Biochemist: Our target is an HTH arsR-type domain-containing protein from Levilactobacillus, part of a family of bacterial transcription regulators. The sequences come first.
Target: MTTRQQAATAFEAAAPLFTVLADPYRQQILLDLGTTAEGRNVNEITEKLALSRPAVSHHLLLLKQAGLVAVTKHGTQNIYTLTLKASIHQIRALMDLLEASCERGNH
Starting minibinder: GLPFKRVRIVSPKGTEFVYDADAGKVTLEVRGRRYTVDLRKYRVTDRHIALFIGAMFLPVRYFSEDEAERYWHLLANYLFMN

Co-folded model of the target and the binder:
């Protein structure tokens, strides 16, 4: 498998992550969660957005499924926190492959 | 058609990607220089624009400014200049 093929494969594997990250409301949720180590429940997140609670819950499910937030049950509440380390590592690895494929072909 | 008729994306150092579907062309600004991209030569879609926006969200915030700027150019080249 060539470096170019490796980069394309890695890019397509990351495409679902990038699709989730492209939504401006999901971006706002991630920025807000980035301001707190303790996390937030759905009501706290909803207070900061111009969205219904069901819409926020749907966005949080998509973020959880993409591996961008973690959920801990605390009593009757779900507490959401950022969990970005794996995604950051995946993006760095992809960019290294893109750089290698571009430098080899770009003289 | 595309759901984005006009999209503007700015890199950490102020390089702009501007997409304008009405002209059948895409304007890409790289390091202060503008390029007009012929759509027959490049495949620009809603998916590519969304993927670019999504792919740069974390780098702009968690990578160094120089690193994010470099990655912005790598992604633009990969997605739009095939």
């Amino acid at each position: 498998m060539t470096t170019r093929q490796q980069a394309a494969t890695a890019f397509e594997a990351a495409a679902p992550l990038f699709t989730v990250l492209a939504d401006p409301y999901r971006q706002q949720i991630l920025l807000d969660l980035g301001t707190t180590a303790e996390g937030r429940n759905v009501n706290e997140i909803t207070e900061k957005l111009a969205l219904s609670r069901p819409a926020v819950s749907h966005h949080l499910l998509l973020l959880k499924q993409a591996g961008l937030v973690a959920v801990t049950k605390h009593g009757t509440q779900n507490i959401y926190t950022l969990t970005l380390k794996a995604s950051i590592h995946q993006i760095r690895a992809l960019m290294d492959l893109l750089e290698a494929s571009c430098e080899r072909g770009n003289h | 058609g595309l759901p984005f008729k006009r999209v503007r994306i700015v890199s950490p150092k102020g390089t702009e990607f501007v997409y304008d579907a009405d002209a059948g062309k895409v304007t890409l600004e790289v390091r202060g220089r503008r390029y007009t991209v012929d759509l027959r030569k490049y495949r620009v879609t809603d998916r590519h624009i969304a993927l670019f926006i999504g792919a740069m969200f974390l780098p702009v915030r968690y990578f160094s400014e120089d690193e994010a700027e470099r990655y912005w150019h790598l992604l633009a080249n990969y997605l739009f200049m095939n």
How does the starting design sit?

Structural biologist: Two binder helices lie against helices of the target. On the first, Leu51 rests on target Phe11, Ala15 and Phe18, Phe57 sits among target Leu21, Gln27, Leu30 and Leu31, and Leu58 reaches target Leu21, Leu84 and Ile91. On the second, Tyr71 and Leu75 touch target Met95, while Tyr78 meets target Phe11 and Leu98. Salt bridges surround this greasy core: binder Arg47 with target Glu12, Glu67 with Arg92, and Arg70 with Glu99. Everything we discuss, structures and binding outcomes alike, is computed; nothing has been measured at the bench.

Biochemist: Start with Leu51, then. What happens with L51D, which puts a charge among those phenylalanines?

Structural biologist: Predicted affinity is essentially unchanged, so the working design stays as it is. Leu51 touches target Phe11, Ala15 and Phe18; Asp51 keeps only Phe11. The contacts don't explain why losing the other two costs so little.

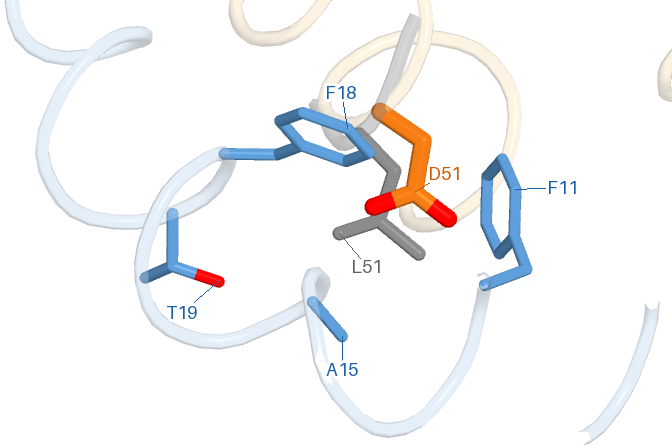
The L51D substitution in close-up, with the old side chain gray, the new one orange, and target residues Phe11, Ala15, Phe18 and Thr19 blue. Each close-up shows one of several predicted models, with close polar atoms joined by dashes; the text goes by what most predictions agree on, which may be fewer bonds.

Biochemist: Next, the second helix. How does Y71F/L75G do, with one hydroxyl removed and one side chain erased?

Structural biologist: It brings a predicted gain, and this mutant becomes the working design. Tyr71 touches only target Met95, whereas Phe71 reaches Ile91, Leu94, Met95 and Leu98. Gly75 gives up Leu75's contact with Met95 and has little more than a glancing touch on Leu98, while the neighboring binder Leu74 now meets Leu98 too. The broader apolar contact of Phe71 may help, but the two substitutions came together and can't be credited separately.

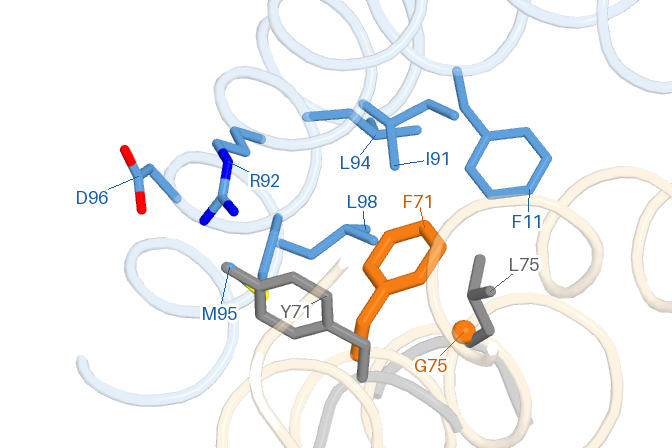
Y71F and L75G, drawn with target residues Phe11, Ile91, Arg92, Leu94, Met95, Asp96 and Leu98.

Biochemist: Now a triple mutant, R47M/A55P/Y78T. It touches both helices. What is the result?

Structural biologist: The modelled interaction becomes far weaker, and the working design is kept. Before the change, Arg47 pairs with target Glu12, Ala55 sits on Phe18, and Tyr78 covers Ala8, Phe11 and Leu98. The mutant isn't placed reliably on the target, so its new contacts can't be read. Losing a positive charge and an aromatic ring could both hurt, but nothing here separates the three substitutions.

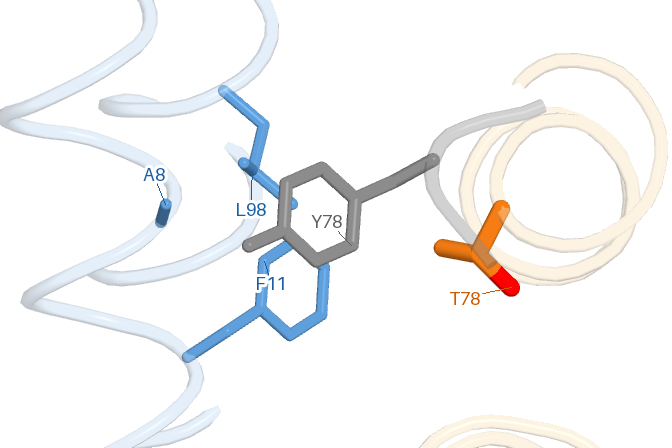
Y78T, with target residues Ala8, Phe11 and Leu98.

Biochemist: What about P3T/F57E/F63Q, which makes three apolar positions polar?

Structural biologist: This mutant is predicted to bind much more weakly and is set aside. In the working design, Pro3 touches target Pro24, Phe57 fills the space by Leu21, Gln27, Leu30 and Leu31, and Phe63 lies on Ile91, Arg92 and Met95. No dependable placement emerges for the mutant. A likely reason is that Glu57 would set a charge among leucines, though the other two substitutions may share the blame.

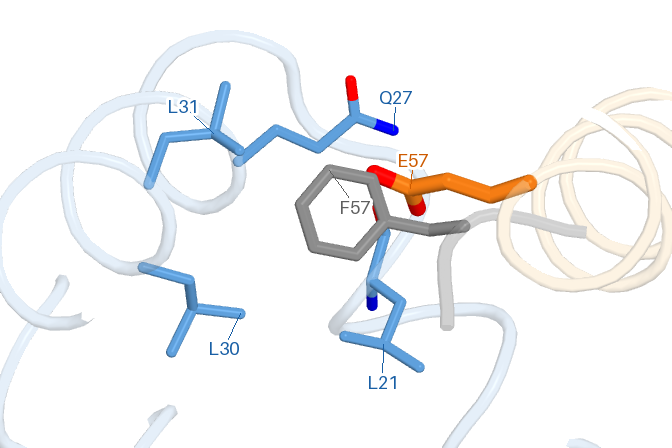
F57E laid onto the earlier design's pose, with target residues Leu21, Gln27, Leu30 and Leu31.

Biochemist: Back to position 51 with a gentler change, L51V. Does a smaller apolar side chain serve?

Structural biologist: Predicted affinity decreases, plainly but not drastically, so Leu51 stays. Val51 still touches target Phe11, Ala15 and Phe18. The one recorded loss is elsewhere, where binder Arg70 no longer meets target Met95. Lost size is a tempting explanation, but L51D came out level, so the cause remains open.

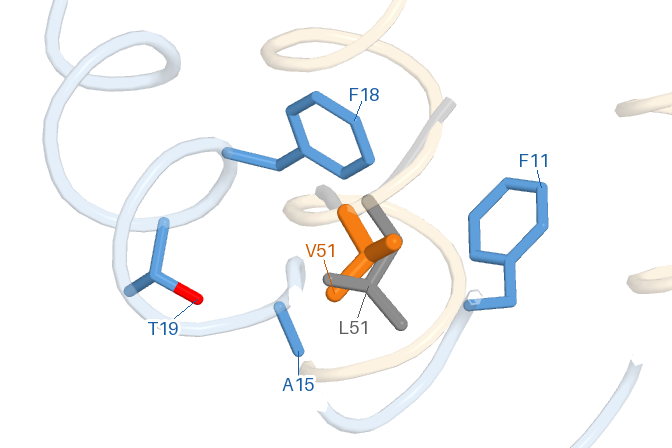
L51V, with target residues Phe11, Ala15, Phe18 and Thr19.

Biochemist: Then F57I/E67M, where Phe57 becomes a smaller apolar residue and Glu67 loses its charge?

Structural biologist: There is a large predicted loss, and the working design stands. Phe57 touches target Leu21, Gln27, Leu30 and Leu31; Ile57 holds only Gln27. Met67 still touches Met95 but cannot keep Glu67's salt bridge with target Arg92. Around them, binder Ile53 leaves Ala22, Pro59 leaves Ile91, and Tyr62 trades Ile88 for Leu82. Ala55 gains Phe11 and Phe63 gains Ile88, without rescuing the result. Isoleucine is probably too small to replace the ring, but the lost charge pair could matter as well.

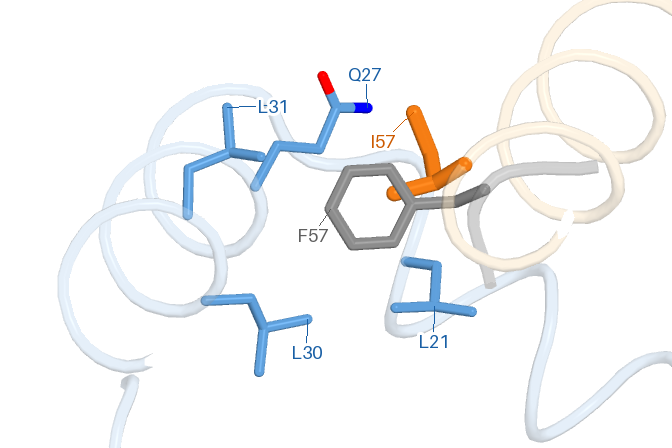
F57I, with target residues Leu21, Gln27, Leu30 and Leu31.

Biochemist: Gly54 has no side chain to offer. What if G54W adds a large one?

Structural biologist: The substitution is predicted to diminish binding severely, so Gly54 remains. The glycine lies close to target Phe18, Leu21 and Ala22 with only slight contact. Trp54 makes real contact with all three and with Gln27. Binder His48 gains a hydrogen bond to target Glu12, Tyr62's side chain gains one to the backbone of Leu30, and Phe63 gains Ile88. In exchange, Ile53 loses Ala22, Phe57 loses Leu30, and Tyr62 loses Ile88. The likely problem is bulk: tryptophan gains its own contacts while its neighbors lose theirs.

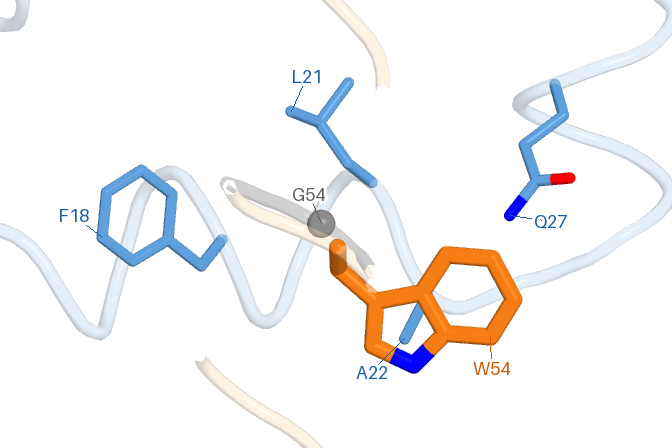
G54W, with target residues Phe18, Leu21, Ala22 and Gln27.

Biochemist: And L58S, a single small polar replacement on the same helix?

Structural biologist: Predicted affinity drops sharply, and Leu58 is retained. It touches target Leu21, Leu84 and Ile91, all apolar. With Ser58 the binder no longer has a reliable placement. Since this substitution stands alone, the loss belongs to it; a short polar side chain probably can't replace leucine's apolar surface.

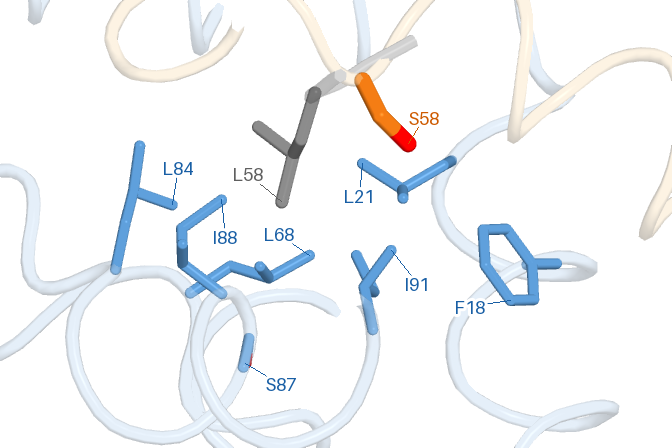
L58S, with target residues Phe18, Leu21, Leu68, Leu84, Ser87, Ile88 and Ile91.

Biochemist: Would methionine do better there? The mutant is F57N/L58M/R61H.

Structural biologist: The modelled interaction is again far weaker, and nothing is carried forward. Asn57 keeps target Gln27 but loses Leu21, Leu30 and Leu31. Met58 holds Leu21 and Ile91 but drops Leu84, while His61 still touches Leu31, as Arg61 does. Elsewhere, Phe63 gains Ile88 and Leu74 gains Met95, but Arg70 loses Glu99 and Phe71 loses Leu94. The small, polar Asn57 is a plausible culprit, yet the mutant can't tell us how Met58 or His61 would fare alone.

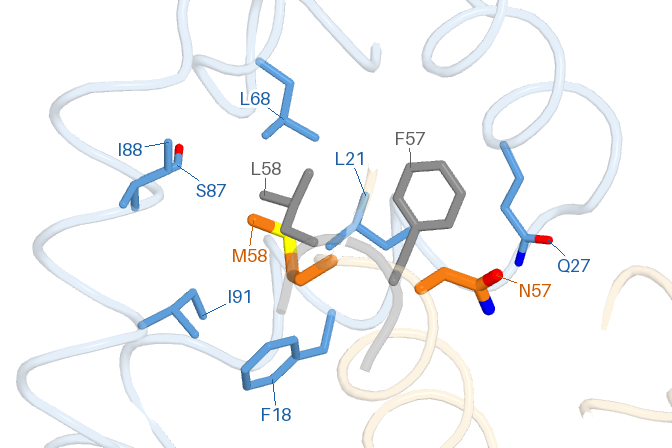
L58M and F57N, with target residues Phe18, Leu21, Gln27, Leu68, Ser87, Ile88 and Ile91.

Biochemist: L51Y/Y62E puts an aromatic ring in at one position and takes one out at another. How does that balance?

Structural biologist: Badly: this mutant is predicted to bind far more weakly, and the working design holds. Tyr51 keeps target Phe11 and Phe18 but not Ala15. Glu62 keeps Ile88, loses Leu84, and makes a hydrogen bond from its own backbone to target Arg92. Phe4 gains Ala22, Arg47 gains Ala15, and Ala50 gains Phe18, while Ala55 loses Phe18, Leu58 loses Leu84, and Pro59 loses Ile91. Replacing a ring with a charge at 62 may hurt the apolar contact, but the effect of Tyr51 is not isolated.

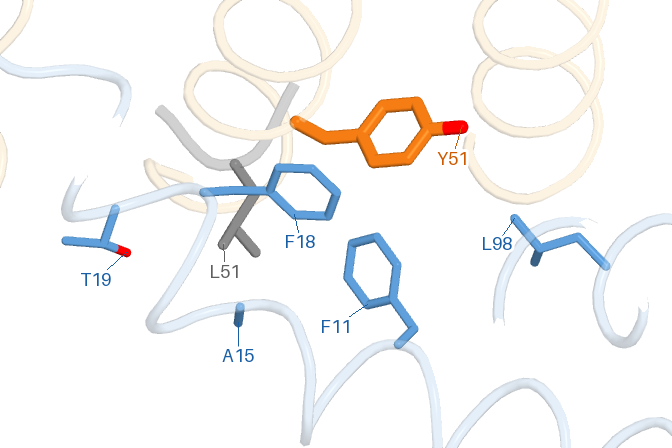
L51Y, with target residues Phe11, Ala15, Phe18, Thr19 and Leu98.

Biochemist: Toward the end of the second helix, what does L79Q do?

Structural biologist: It is predicted to boost binding, and L79Q joins the working design. Gln79 touches target Phe11, just as Leu79 does, and binder Leu51 loses its contact with Phe18. Those contacts don't account for the gain. What they do show is that a polar side chain can hold this position beside Phe11.

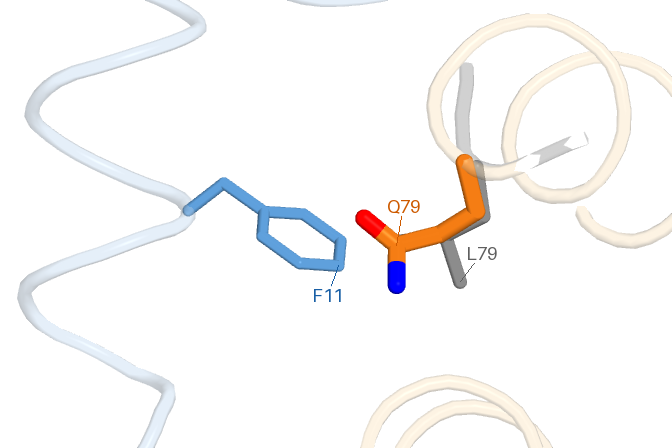
L79Q, with target residue Phe11.

Biochemist: Now A55R, a long, charged side chain in place of a very small one?

Structural biologist: A large predicted loss follows, so Ala55 stays. Ala55 sits on target Phe18; Arg55 touches Met95 instead, and the whole binder shifts. Leu51 regains Phe18, but Pro59 and Phe71 both lose Ile91, and Tyr78 loses Ala8. The size and charge of arginine probably don't suit the place alanine fills.

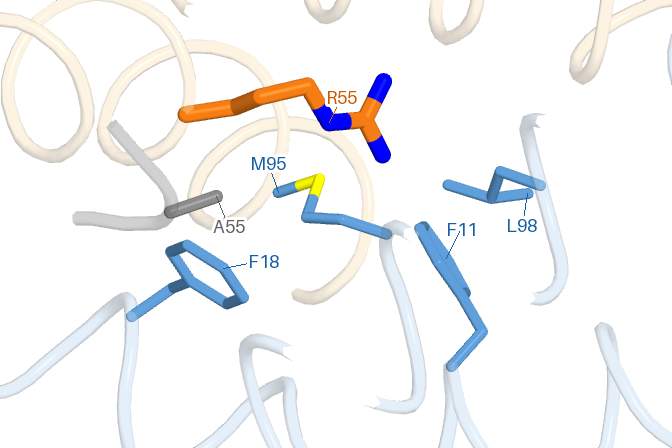
A55R, with target residues Phe11, Phe18, Met95 and Leu98.

Biochemist: Pro59 touches a single target residue. What does P59I change?

Structural biologist: Predicted binding strength stays about level, so the substitution isn't adopted. Ile59 keeps the contact with target Ile91, as another apolar side chain plausibly would. Nearby, Leu51 exchanges Phe11 for Phe18, Leu58 loses Leu84, and Phe71 loses Ile91.

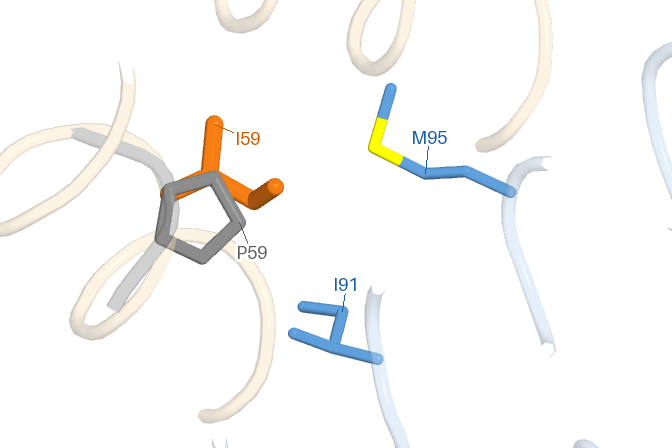
P59I, with target residues Ile91 and Met95.

Biochemist: How about R47Y/L58K, which removes one positive charge and adds another?

Structural biologist: The prediction is a much weaker interaction, and both original residues stay. Arg47 forms the salt bridge with target Glu12, and Leu58 touches Leu21, Leu84, Ser87 and Ile91. The mutant has no trustworthy placement. A charged Lys58 fits poorly with that largely apolar site, while Tyr47 cannot supply arginine's charge; their shares of the loss remain unknown.

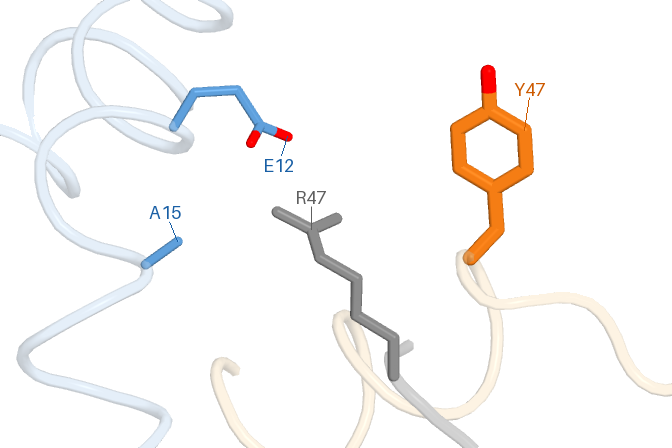
R47Y laid onto the earlier design's pose, with target residues Glu12 and Ala15.

Biochemist: And V7N/G54K/A55K, with two lysines side by side?

Structural biologist: Predicted affinity falls steeply, and the working design is unchanged. Val7 touches target Pro24, Gly54 lies close to Phe18, Leu21 and Ala22, and Ala55 rests on Phe18. The mutant can't be positioned with any certainty. Two long, charged side chains near those apolar residues are a likely burden, though Asn7 may contribute.

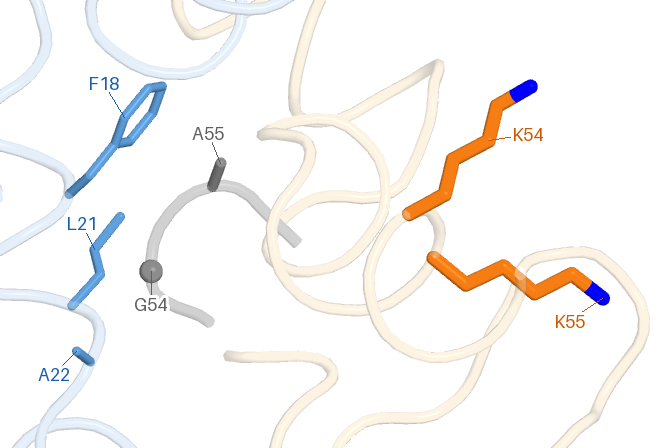
G54K and A55K laid onto the earlier design's pose, with target residues Phe18, Leu21 and Ala22.

Biochemist: Does G54E, with the opposite charge and no other change, fare differently?

Structural biologist: No, it too is predicted to bind far more weakly, and Gly54 stays. The placement is unreliable again, so there are no new contacts to interpret. Here the loss belongs to position 54 alone. Taken with G54W, it suggests that added size is unwelcome there, whether or not it carries charge.

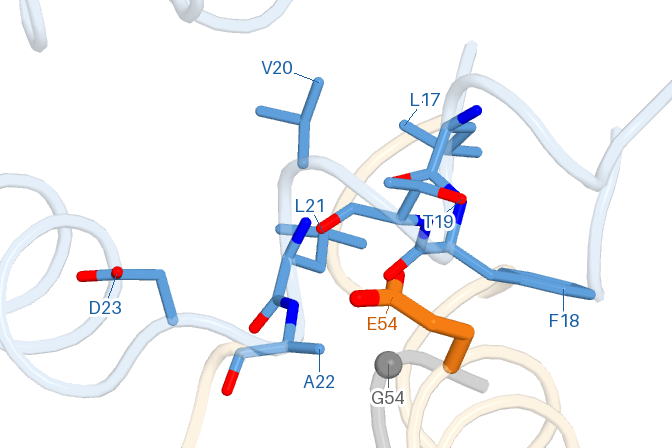
G54E laid onto the earlier design's pose, with target residues Leu17, Phe18, Thr19, Val20, Leu21, Ala22 and Asp23.

Biochemist: Consider R61L/F71Y/G75L. Two of these restore starting residues. What happens?

Structural biologist: The modelled interaction gets stronger, and all three substitutions enter the working design. Leu61 keeps Arg61's contact with target Leu31, and Tyr71 keeps Phe71's contacts with Ile91 and Met95. Leu75 now touches Phe11, where Gly75 has no lasting contact, though Tyr78 loses Ala8. The added apolar contact from Leu75 may help, but the gain belongs to the trio.

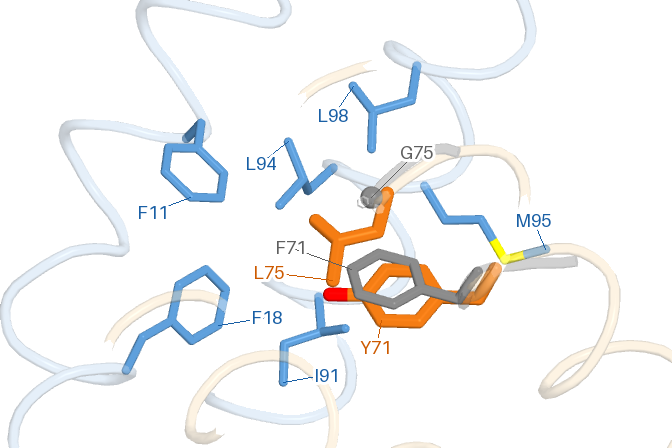
F71Y and G75L, with target residues Phe11, Phe18, Ile91, Leu94, Met95 and Leu98.

Biochemist: So which design is the best overall?

Structural biologist: This last mutant, with a large predicted gain over the starting design. Because positions 71 and 75 have returned to their original residues, it differs from the start only by R61L and L79Q.
Best design: GLPFKRVRIVSPKGTEFVYDADAGKVTLEVRGRRYTVDLRKYRVTDRHIALFIGAMFLPVLYFSEDEAERYWHLLANYQFMN

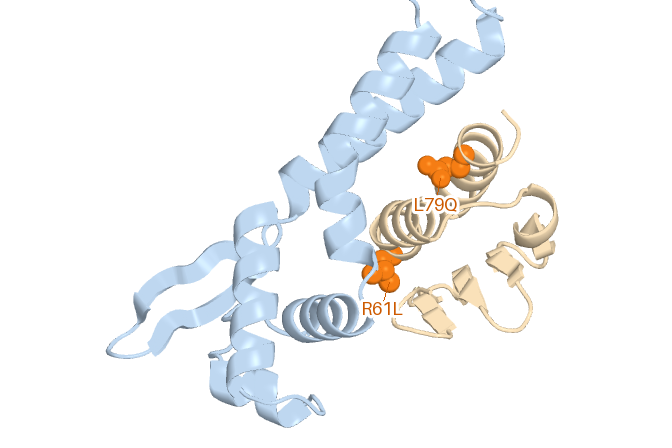
The whole complex, target pale blue and binder pale orange, with side chains that differ from the start shown as orange spheres.

Biochemist: What does this target want from a binder?

Structural biologist: The predictions favor an apolar first helix fitted closely to the target. Leu58 is the clearest need: serine alone is very costly, and the mutants carrying methionine or lysine also fail. At 57, keep the large aromatic Phe; Glu, Ile and Asn all appear in much weaker mutants, though always with other substitutions. Keep 54 as glycine and 55 as alanine, and avoid bulk or charge at either. Position 51 is harder to read: leucine serves well, valine is worse, and aspartate is level. Position 59 accepts proline or isoleucine.

On the second helix, an aromatic residue at 71 works as Tyr or Phe, and Tyr78 is worth keeping, although its replacement was never tested alone. Position 75 appears as glycine in one improved mutant and leucine in another, so its preference is unsettled. Gln79 is favored over leucine on its own evidence; Leu61 is promising but not isolated. At the edges, keep Arg47 facing target Glu12 and Glu67 facing target Arg92, with the caution that both were changed only in combination. Above all, avoid placing polar or charged groups against the target's Leu21, Leu84 and Ile91.